# Phenylalanines, Arginines and a Nanobody: Reading an Interface One Substitution at a Time

A phenylalanine on a helix gives this site its character: an aromatic ring on the surface, with a second phenylalanine one helical turn away and arginines close by. The site belongs to the protein component of bacterial ribonuclease P, the enzyme that trims the leading end of precursor tRNAs. The binder is a nanobody, a single antibody domain that reaches its target mainly through three loops, CDR1 to CDR3.

The target, the ribonuclease P protein component: MPVTRATFPRHYRLIKTDEFSSVFGFRKAVKSRHFLLHYRPQTESEQTGPRLGLVVAKRLLRRSVDRNLIRRLARESFRLIRSRLVQRDLVLRLATRPAELDRRALAEEMQSLFDKMSTTRR

The starting nanobody: DVQLVESGGGLVQPGGSLRLSCAASGDIDDILLSGWYRQAPGKQRELVATILIYGSTNYADSVKGRFTISRDNAKNTVYLQMNSLRPEDTAVYYCNALIYGRSGRIYDYWGQGTLVTVSS

Predicted structure:
Amino acid sequence: MPVTRATFPRHYRLIKTDEFSSVFGFRKAVKSRHFLLHYRPQTESEQTGPRLGLVVAKRLLRRSVDRNLIRRLARESFRLIRSRLVQRDLVLRLATRPAELDRRALAEEMQSLFDKMSTTRR
Amino acid sequence: DVQLVESGGGLVQPGGSLRLSCAASGDIDDILLSGWYRQAPGKQRELVATILIYGSTNYADSVKGRFTISRDNAKNTVYLQMNSLRPEDTAVYYCNALIYGRSGRIYDYWGQGTLVTVSS
Repeated sequence: MPVTRATFPRHYRLIKTDEFSSVFGFRKAVKSRHFLLHYRPQTESEQTGPRLGLVVAKRLLRRSVDRNLIRRLARESFRLIRSRLVQRDLVLRLATRPAELDRRALAEEMQSLFDKMSTTRR
Repeated sequence: DVQLVESGGGLVQPGGSLRLSCAASGDIDDILLSGWYRQAPGKQRELVATILIYGSTNYADSVKGRFTISRDNAKNTVYLQMNSLRPEDTAVYYCNALIYGRSGRIYDYWGQGTLVTVSS
């Protein structure tokens, strides 16, 4: 049994500028109170599983610890559902400053957005 | 709807500098991606520089180290600082933006262009 596992392996991550540009250029997003989830379908050559990029602007959360909390919640929410997600590239973007950083409420909000990308429809 | 207005073009000597501005107005919640393109006479329009909503930038090889793209989110304005200008930089420069509107729609917009002439 492996002693360690990557919780957010690189093949699940969007990193490059052109990867983010491609998601935004598909012009599709779903919205929650504080977040937008932008998405695009993957081509057949890209189908290695869903990928996630994160945008957490300093202008909305000045402290790096707060931005890192948002990123951590997003990665965990994605990890919990990613086996059920449609083959898409996703960008989760903080769009509205939260009045307070309620971890449970924010995680539930993120889960509701990711659920819209799920393949578990009957 | 959205309007993009470029300014800052003009005539400048080789080695000179210009700063282009692109002010966006209208139905704007966020600007997701902005860029500058240019078209010289007899040539196809080419990418000069882009900037993503979180500040990541990309440049054409021909302008790296000389041009800097930046944005001011409060003013919905994108800038192109052009230093060490050369005659081959002569072109009409176009602003482009992919905008998330308050309606929830995402649209691509272009400005009318501003002429930059680099000549002795």

Residues are counted straight along each chain, not by an antibody numbering scheme. The two phenylalanines are the target's Phe20 and Phe24. In the starting model, the binder's Leu52 covers both, Asp30 forms salt bridges with the target's Arg59 and Arg93, and CDR3 lies over the target's Arg27 and Leu36.

Nothing here is measured in a lab: the structures are modelled, and each effect is called from how a structure prediction model judges the interface. Every round changes the parent sequence, meaning the best design so far.

## 1. Leu52 to Ile

Does predicted binding rise after Leu52 to Ile in CDR2? No, it stays about flat, and the parent sequence is unchanged. Leu52 packs against the target's Thr17, Phe20, Ser21 and Phe24. Ile52 keeps only Phe20, while the binder's neighboring Leu33 picks up Ser21. The two side chains are equally greasy and similar in size, which may be why little changes overall.

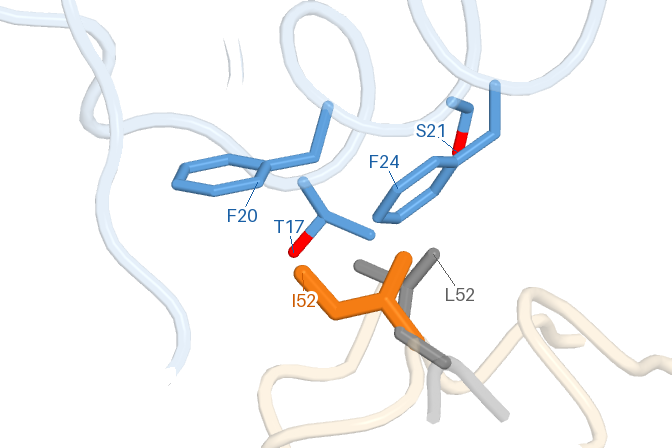
Leu52 to Ile beside the target's Thr17, Phe20, Ser21 and Phe24; the old side chain is gray, the new one orange and the target blue. Throughout, dashed lines are the polar contacts of just the one model drawn; the discussion ignores those that don't recur across predictions.

## 2. Leu32 to Glu with Leu33 to Ile

Is the variant with Leu32 to Glu and Leu33 to Ile predicted to be the better binder? No, it is predicted far worse, so neither substitution is kept. In CDR1 of the parent sequence, Leu32 packs on the target's Phe24 and His38, while Leu33 only grazes Ser21. The variant has no reliable modelled placement, so its new contacts can't be read. A likely problem is the charge Glu32 brings to a greasy contact, though the round doesn't separate the two changes.

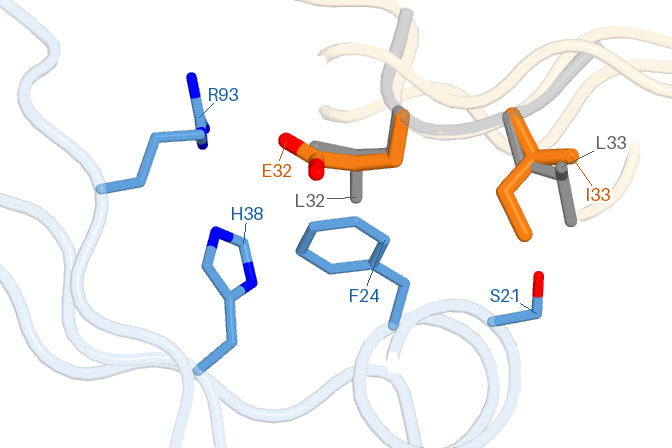
Leu32 to Glu and Leu33 to Ile, laid onto the earlier pose near the target's Ser21, Phe24, His38 and Arg93.

## 3. Leu33 to Glu

Would Leu33 to Glu disrupt binding to the target? Yes, the model predicts a large loss, and Leu33 stays. This time the substitution is alone, so the effect belongs to it. Leu33 has only a slight contact with the target's Ser21, too little to explain so big a drop. Perhaps a charge is poorly tolerated in this part of CDR1.

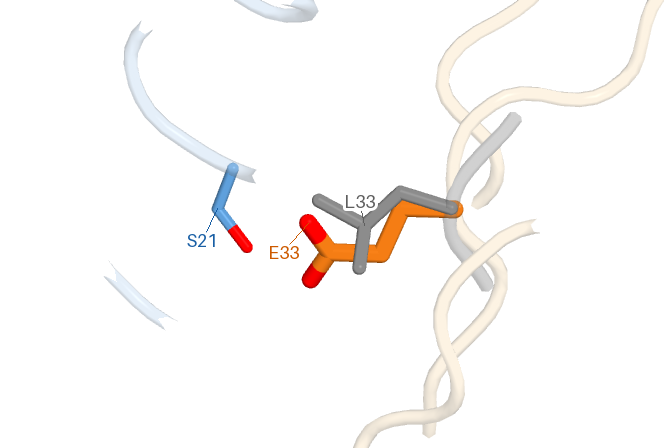
Leu33 to Glu, laid onto the earlier pose beside the target's Ser21.

## 4. Leu32 to Ile with Tyr54 to Asn

Does predicted binding rise when Leu32 becomes Ile and Tyr54 becomes Asn? No, it falls sharply, and the parent sequence stands. Leu32 packs on the target's Phe24 and His38; Tyr54, in CDR2, packs on Phe20 and Val55. Asn54 is smaller and has no aromatic ring, so lost packing there is a plausible cause, but the change at 32 could matter too.

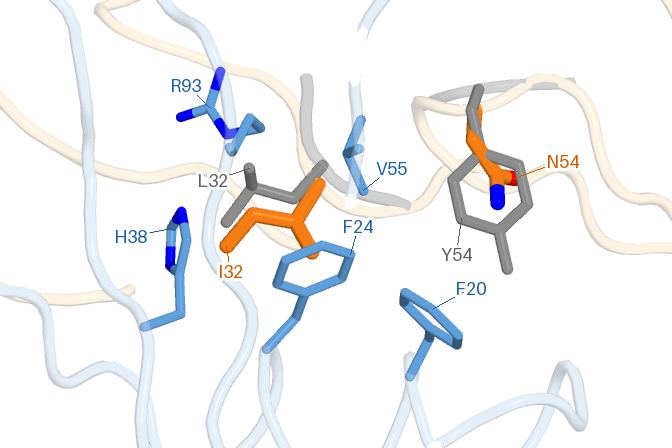
Leu32 to Ile and Tyr54 to Asn, laid onto the earlier pose near the target's Phe20, Phe24, His38, Val55 and Arg93.

## 5. Leu52 to Gln with Ile106 to Asp

Is the variant with Leu52 to Gln and Ile106 to Asp predicted to be the better binder? No, it is predicted far worse, and both residues revert. Leu52 is the residue covering the target's two phenylalanines, and Ile106, in CDR3, packs on Arg27. Both replacements are polar, which probably suits the phenylalanines badly. Asp106 might have been expected to attract Arg27, but the model shows no dependable interface in which to see it.

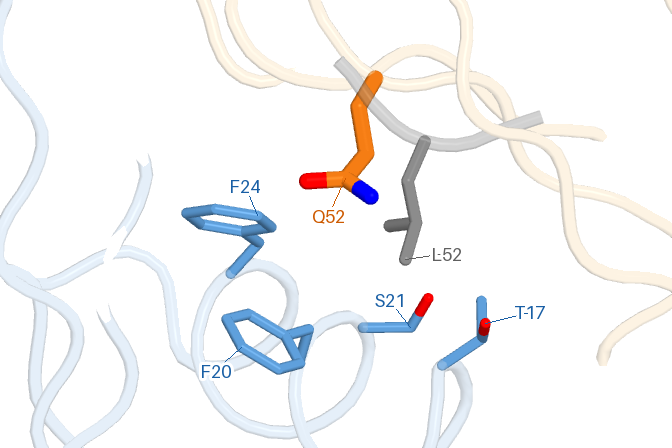
Leu52 to Gln near the target's Thr17, Phe20, Ser21 and Phe24.

## 6. Asp30 to Arg

Would Asp30 to Arg disrupt binding to the target? Yes, severely, according to the prediction, so Asp30 remains. In the parent sequence this CDR1 residue forms salt bridges with the target's Arg59 and Arg93. Arg30 reverses the charge, and the simplest inference is that attraction becomes repulsion. With a single substitution, the blame is clear.

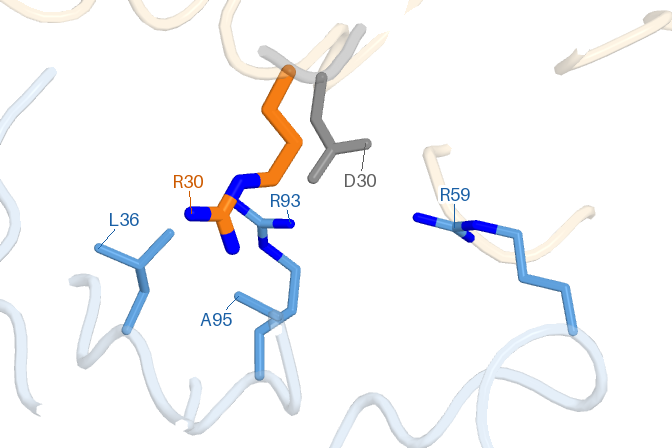
Asp30 to Arg, laid onto the earlier pose near the target's Leu36, Arg59, Arg93 and Ala95.

## 7. Thr57 to Val with Leu98 to Tyr

Does predicted binding rise after Thr57 to Val and Leu98 to Tyr? No, it drops by a wide margin, and neither is carried forward. Thr57, in CDR2, makes only a glancing contact with the target's Thr17. Leu98, in CDR3, packs on Phe24 and Arg27. Tyr98 is much bulkier and may not fit, but the pair can't be untangled from this round.

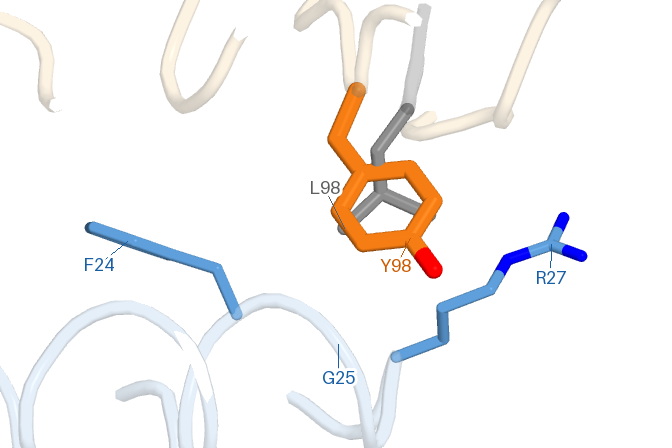
Leu98 to Tyr near the target's Phe24, Gly25 and Arg27.

## 8. Asp30 to Glu with Tyr100 to Arg

Is the variant with Asp30 to Glu and Tyr100 to Arg predicted to be the better binder? No, it comes out far worse, and the parent sequence holds. Glu30 keeps the negative charge that faces the target's Arg59 and Arg93. Tyr100, in CDR3, packs on Leu36, and Arg100 swaps that aromatic ring for a positive charge. That is the more drastic change and perhaps the more harmful, though Glu30 isn't cleared.

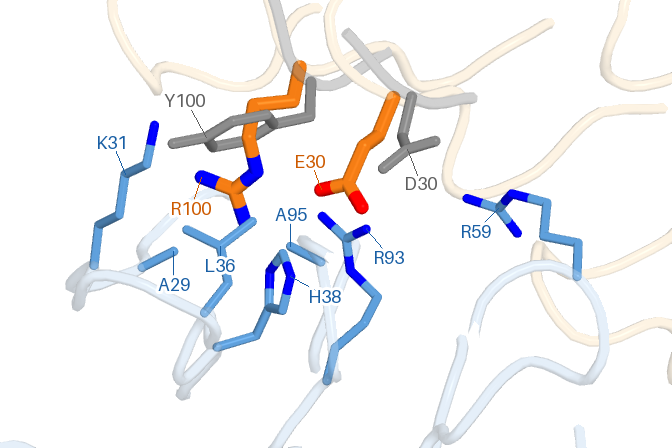
Asp30 to Glu and Tyr100 to Arg, laid onto the earlier pose near the target's Lys31, Leu36, Arg59 and Arg93.

## 9. Leu33 to Lys with Leu98 to Glu

Would Leu33 to Lys and Leu98 to Glu together disrupt binding to the target? Yes, a large loss is predicted, and both leucines return. Leu33 sits lightly by the target's Ser21, while Leu98 packs on Phe24 and Arg27. Each substitution trades a greasy side chain for a charged one, which probably costs packing. Even Glu98, with a charge opposite to Arg27's, brings no visible rescue.

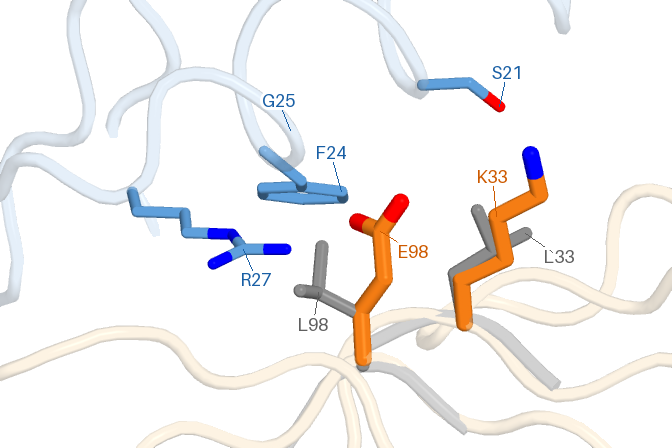
Leu33 to Lys and Leu98 to Glu, laid onto the earlier pose near the target's Ser21, Phe24, Gly25 and Arg27.

## 10. Tyr54 to Asp with Leu98 to Ile

Does predicted binding rise after Tyr54 to Asp and Leu98 to Ile? Yes, it rises plainly, and both substitutions join the parent sequence. Oddly, the direct contacts shrink. Tyr54 packs on the target's Phe20 and Val55, but Asp54 just brushes Val55; Ile98 touches Phe24 and Arg27 more lightly than Leu98 does. The gains lie elsewhere in the binder: Leu32 packs on Arg93, Leu33 on Ser21 and Asn58 on Thr17. A small resettling of the loops could account for this, but the credit can't be divided.

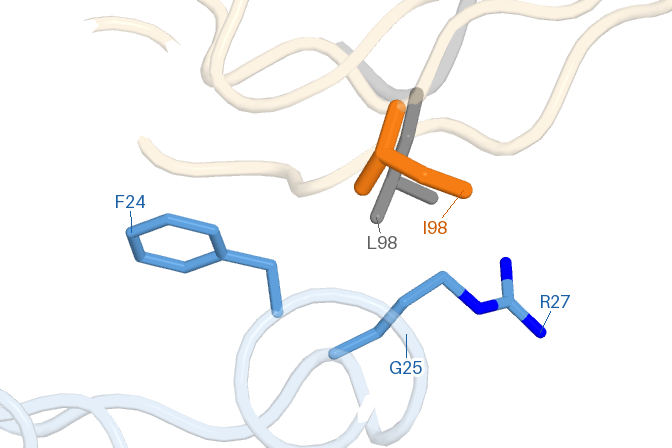
Leu98 to Ile near the target's Phe24, Gly25 and Arg27.

## 11. Asp54 to Leu with Ile106 to Arg

Is the variant with Asp54 to Leu and Ile106 to Arg predicted to be the better binder? No, it is predicted far worse, so Asp54 and Ile106 stay. Asp54 scarcely meets the target's Val55, whereas Ile106 packs on Arg27. Arg106 would set one positive charge near another, a likely source of trouble, but Leu54 may contribute.

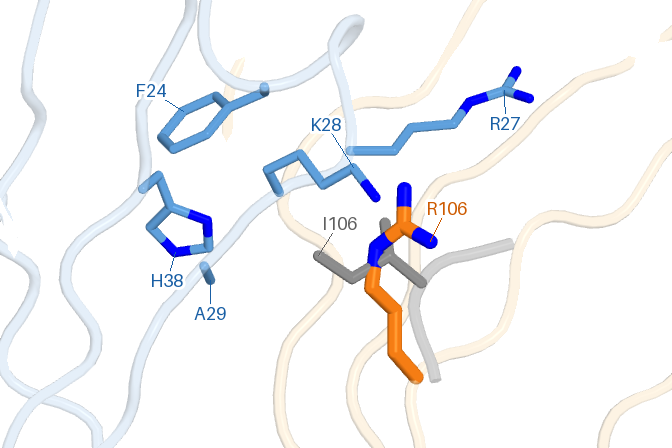
Ile106 to Arg near the target's Phe24, Arg27, Lys28, Ala29 and His38.

## 12. Leu52 to Ile, on the current parent

Would Leu52 to Ile disrupt binding to the target now that Asp54 and Ile98 are in place? No, it enhances predicted binding by a large margin, and Ile52 enters the parent sequence. Leu52 packs on the target's Thr17, Phe20 and Phe24; Ile52 holds all three and adds Ser21. Elsewhere in the binder, Ser56 now packs on Thr17 and Ile98 on Arg27. The same substitution is neutral in round 1, so its value seems to depend on the surrounding sequence.

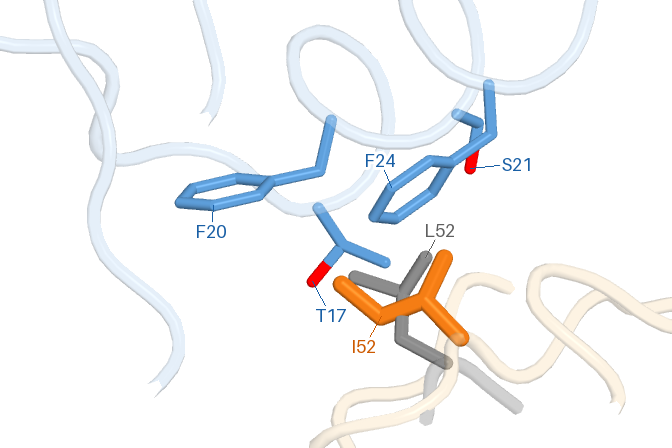
Leu52 to Ile, in the parent with Asp54 and Ile98, near the target's Thr17, Phe20, Ser21 and Phe24.

## 13. Leu33 to Glu with Gly101 to Ser

Does predicted binding rise after Leu33 to Glu and Gly101 to Ser? No, it falls heavily, and neither is kept. Leu33 now packs on the target's Ser21, while Gly101, in CDR3, has no steady contact with the target. Glu33 is the likelier culprit, since it also fails alone in round 3, but Ser101 goes untested by itself.

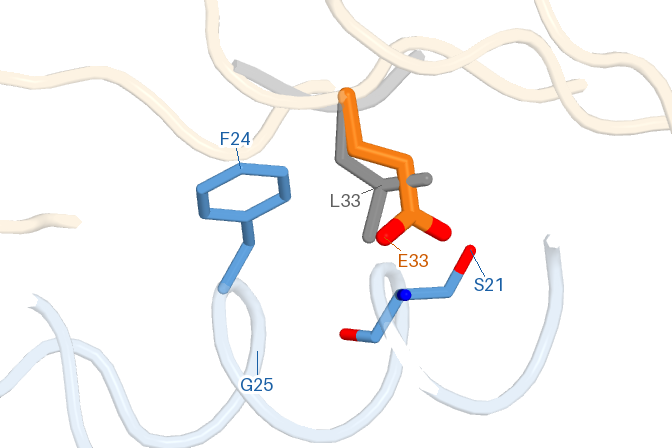
Leu33 to Glu, laid onto the earlier pose near the target's Ser21, Phe24 and Gly25.

## 14. Tyr100 to Trp with Ile106 to Asp

Is the variant with Tyr100 to Trp and Ile106 to Asp predicted to be the better binder? No, it is predicted far worse, and the parent sequence is untouched. Tyr100 packs on the target's Leu36. Ile106 packs on Arg27 and also hydrogen-bonds to it through its own backbone. Trp100 stays aromatic but is larger, and Asp106 gives up greasy bulk; either could be at fault.

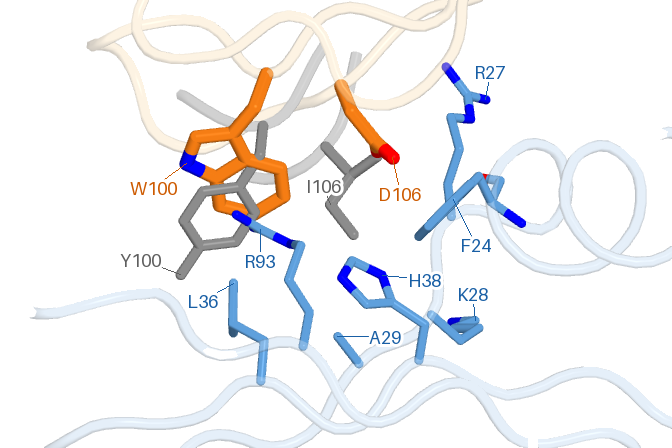
Tyr100 to Trp and Ile106 to Asp near the target's Arg27, Leu36, His38 and Arg93.

## 15. Ile98 to Met with Tyr100 to Met

Would Ile98 to Met and Tyr100 to Met disrupt binding to the target? Yes, badly, by the model's estimate, and both are dropped. Ile98 packs on the target's Gly25 and Arg27, and Tyr100 on Leu36. Methionine is greasy too, so greasiness alone doesn't seem enough; the lost aromatic ring at 100 may matter, but the round can't prove it.

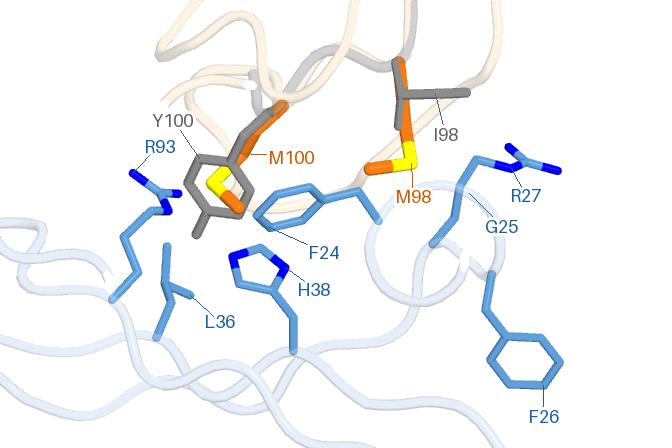
Ile98 to Met and Tyr100 to Met, laid onto the earlier pose near the target's Phe24, Arg27, Leu36 and His38.

## The design that stands at the end

The overall best is the round 12 sequence: the starting nanobody with Leu52 to Ile, Tyr54 to Asp and Leu98 to Ile. It is predicted to be far better than the start, with a confidently modelled interface. Whether it binds in reality is unknown.

The final nanobody: DVQLVESGGGLVQPGGSLRLSCAASGDIDDILLSGWYRQAPGKQRELVATIIIDGSTNYADSVKGRFTISRDNAKNTVYLQMNSLRPEDTAVYYCNAIIYGRSGRIYDYWGQGTLVTVSS

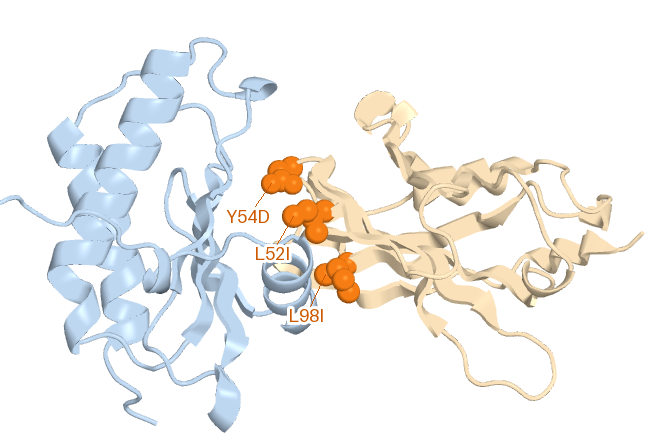
The whole final complex, with the target in pale blue, the nanobody in pale orange and the changed side chains as orange spheres.

## What this target wants from a binder

The predictions favor a greasy center with a negative charge at its edge. At binder position 52, a compact greasy side chain suits the target's Phe20 and Phe24; Ile does best once Asp54 and Ile98 are present, while Gln fails in company with another change. At position 30, keep Asp for the target's Arg59 and Arg93. Arg is clearly harmful there, and Glu remains unproven.

Leave Leu32 and Leu33 alone. Glu at 33 fails by itself, and every other change tried at either position sits in a losing pair. At 98, Ile belongs to a winning pair, while Tyr, Glu and Met all appear in losing ones. Tyr100, over the target's Leu36, and Ile106, over Arg27, are best kept, since every variant including a change at either is predicted far worse, though never in isolation.

Position 54 is the surprise: Asp is favored alongside Ile98 despite touching little. So avoid putting charges into the greasy patch, don't count on an acid to capture Arg27, and retest a neutral substitution when its surroundings change.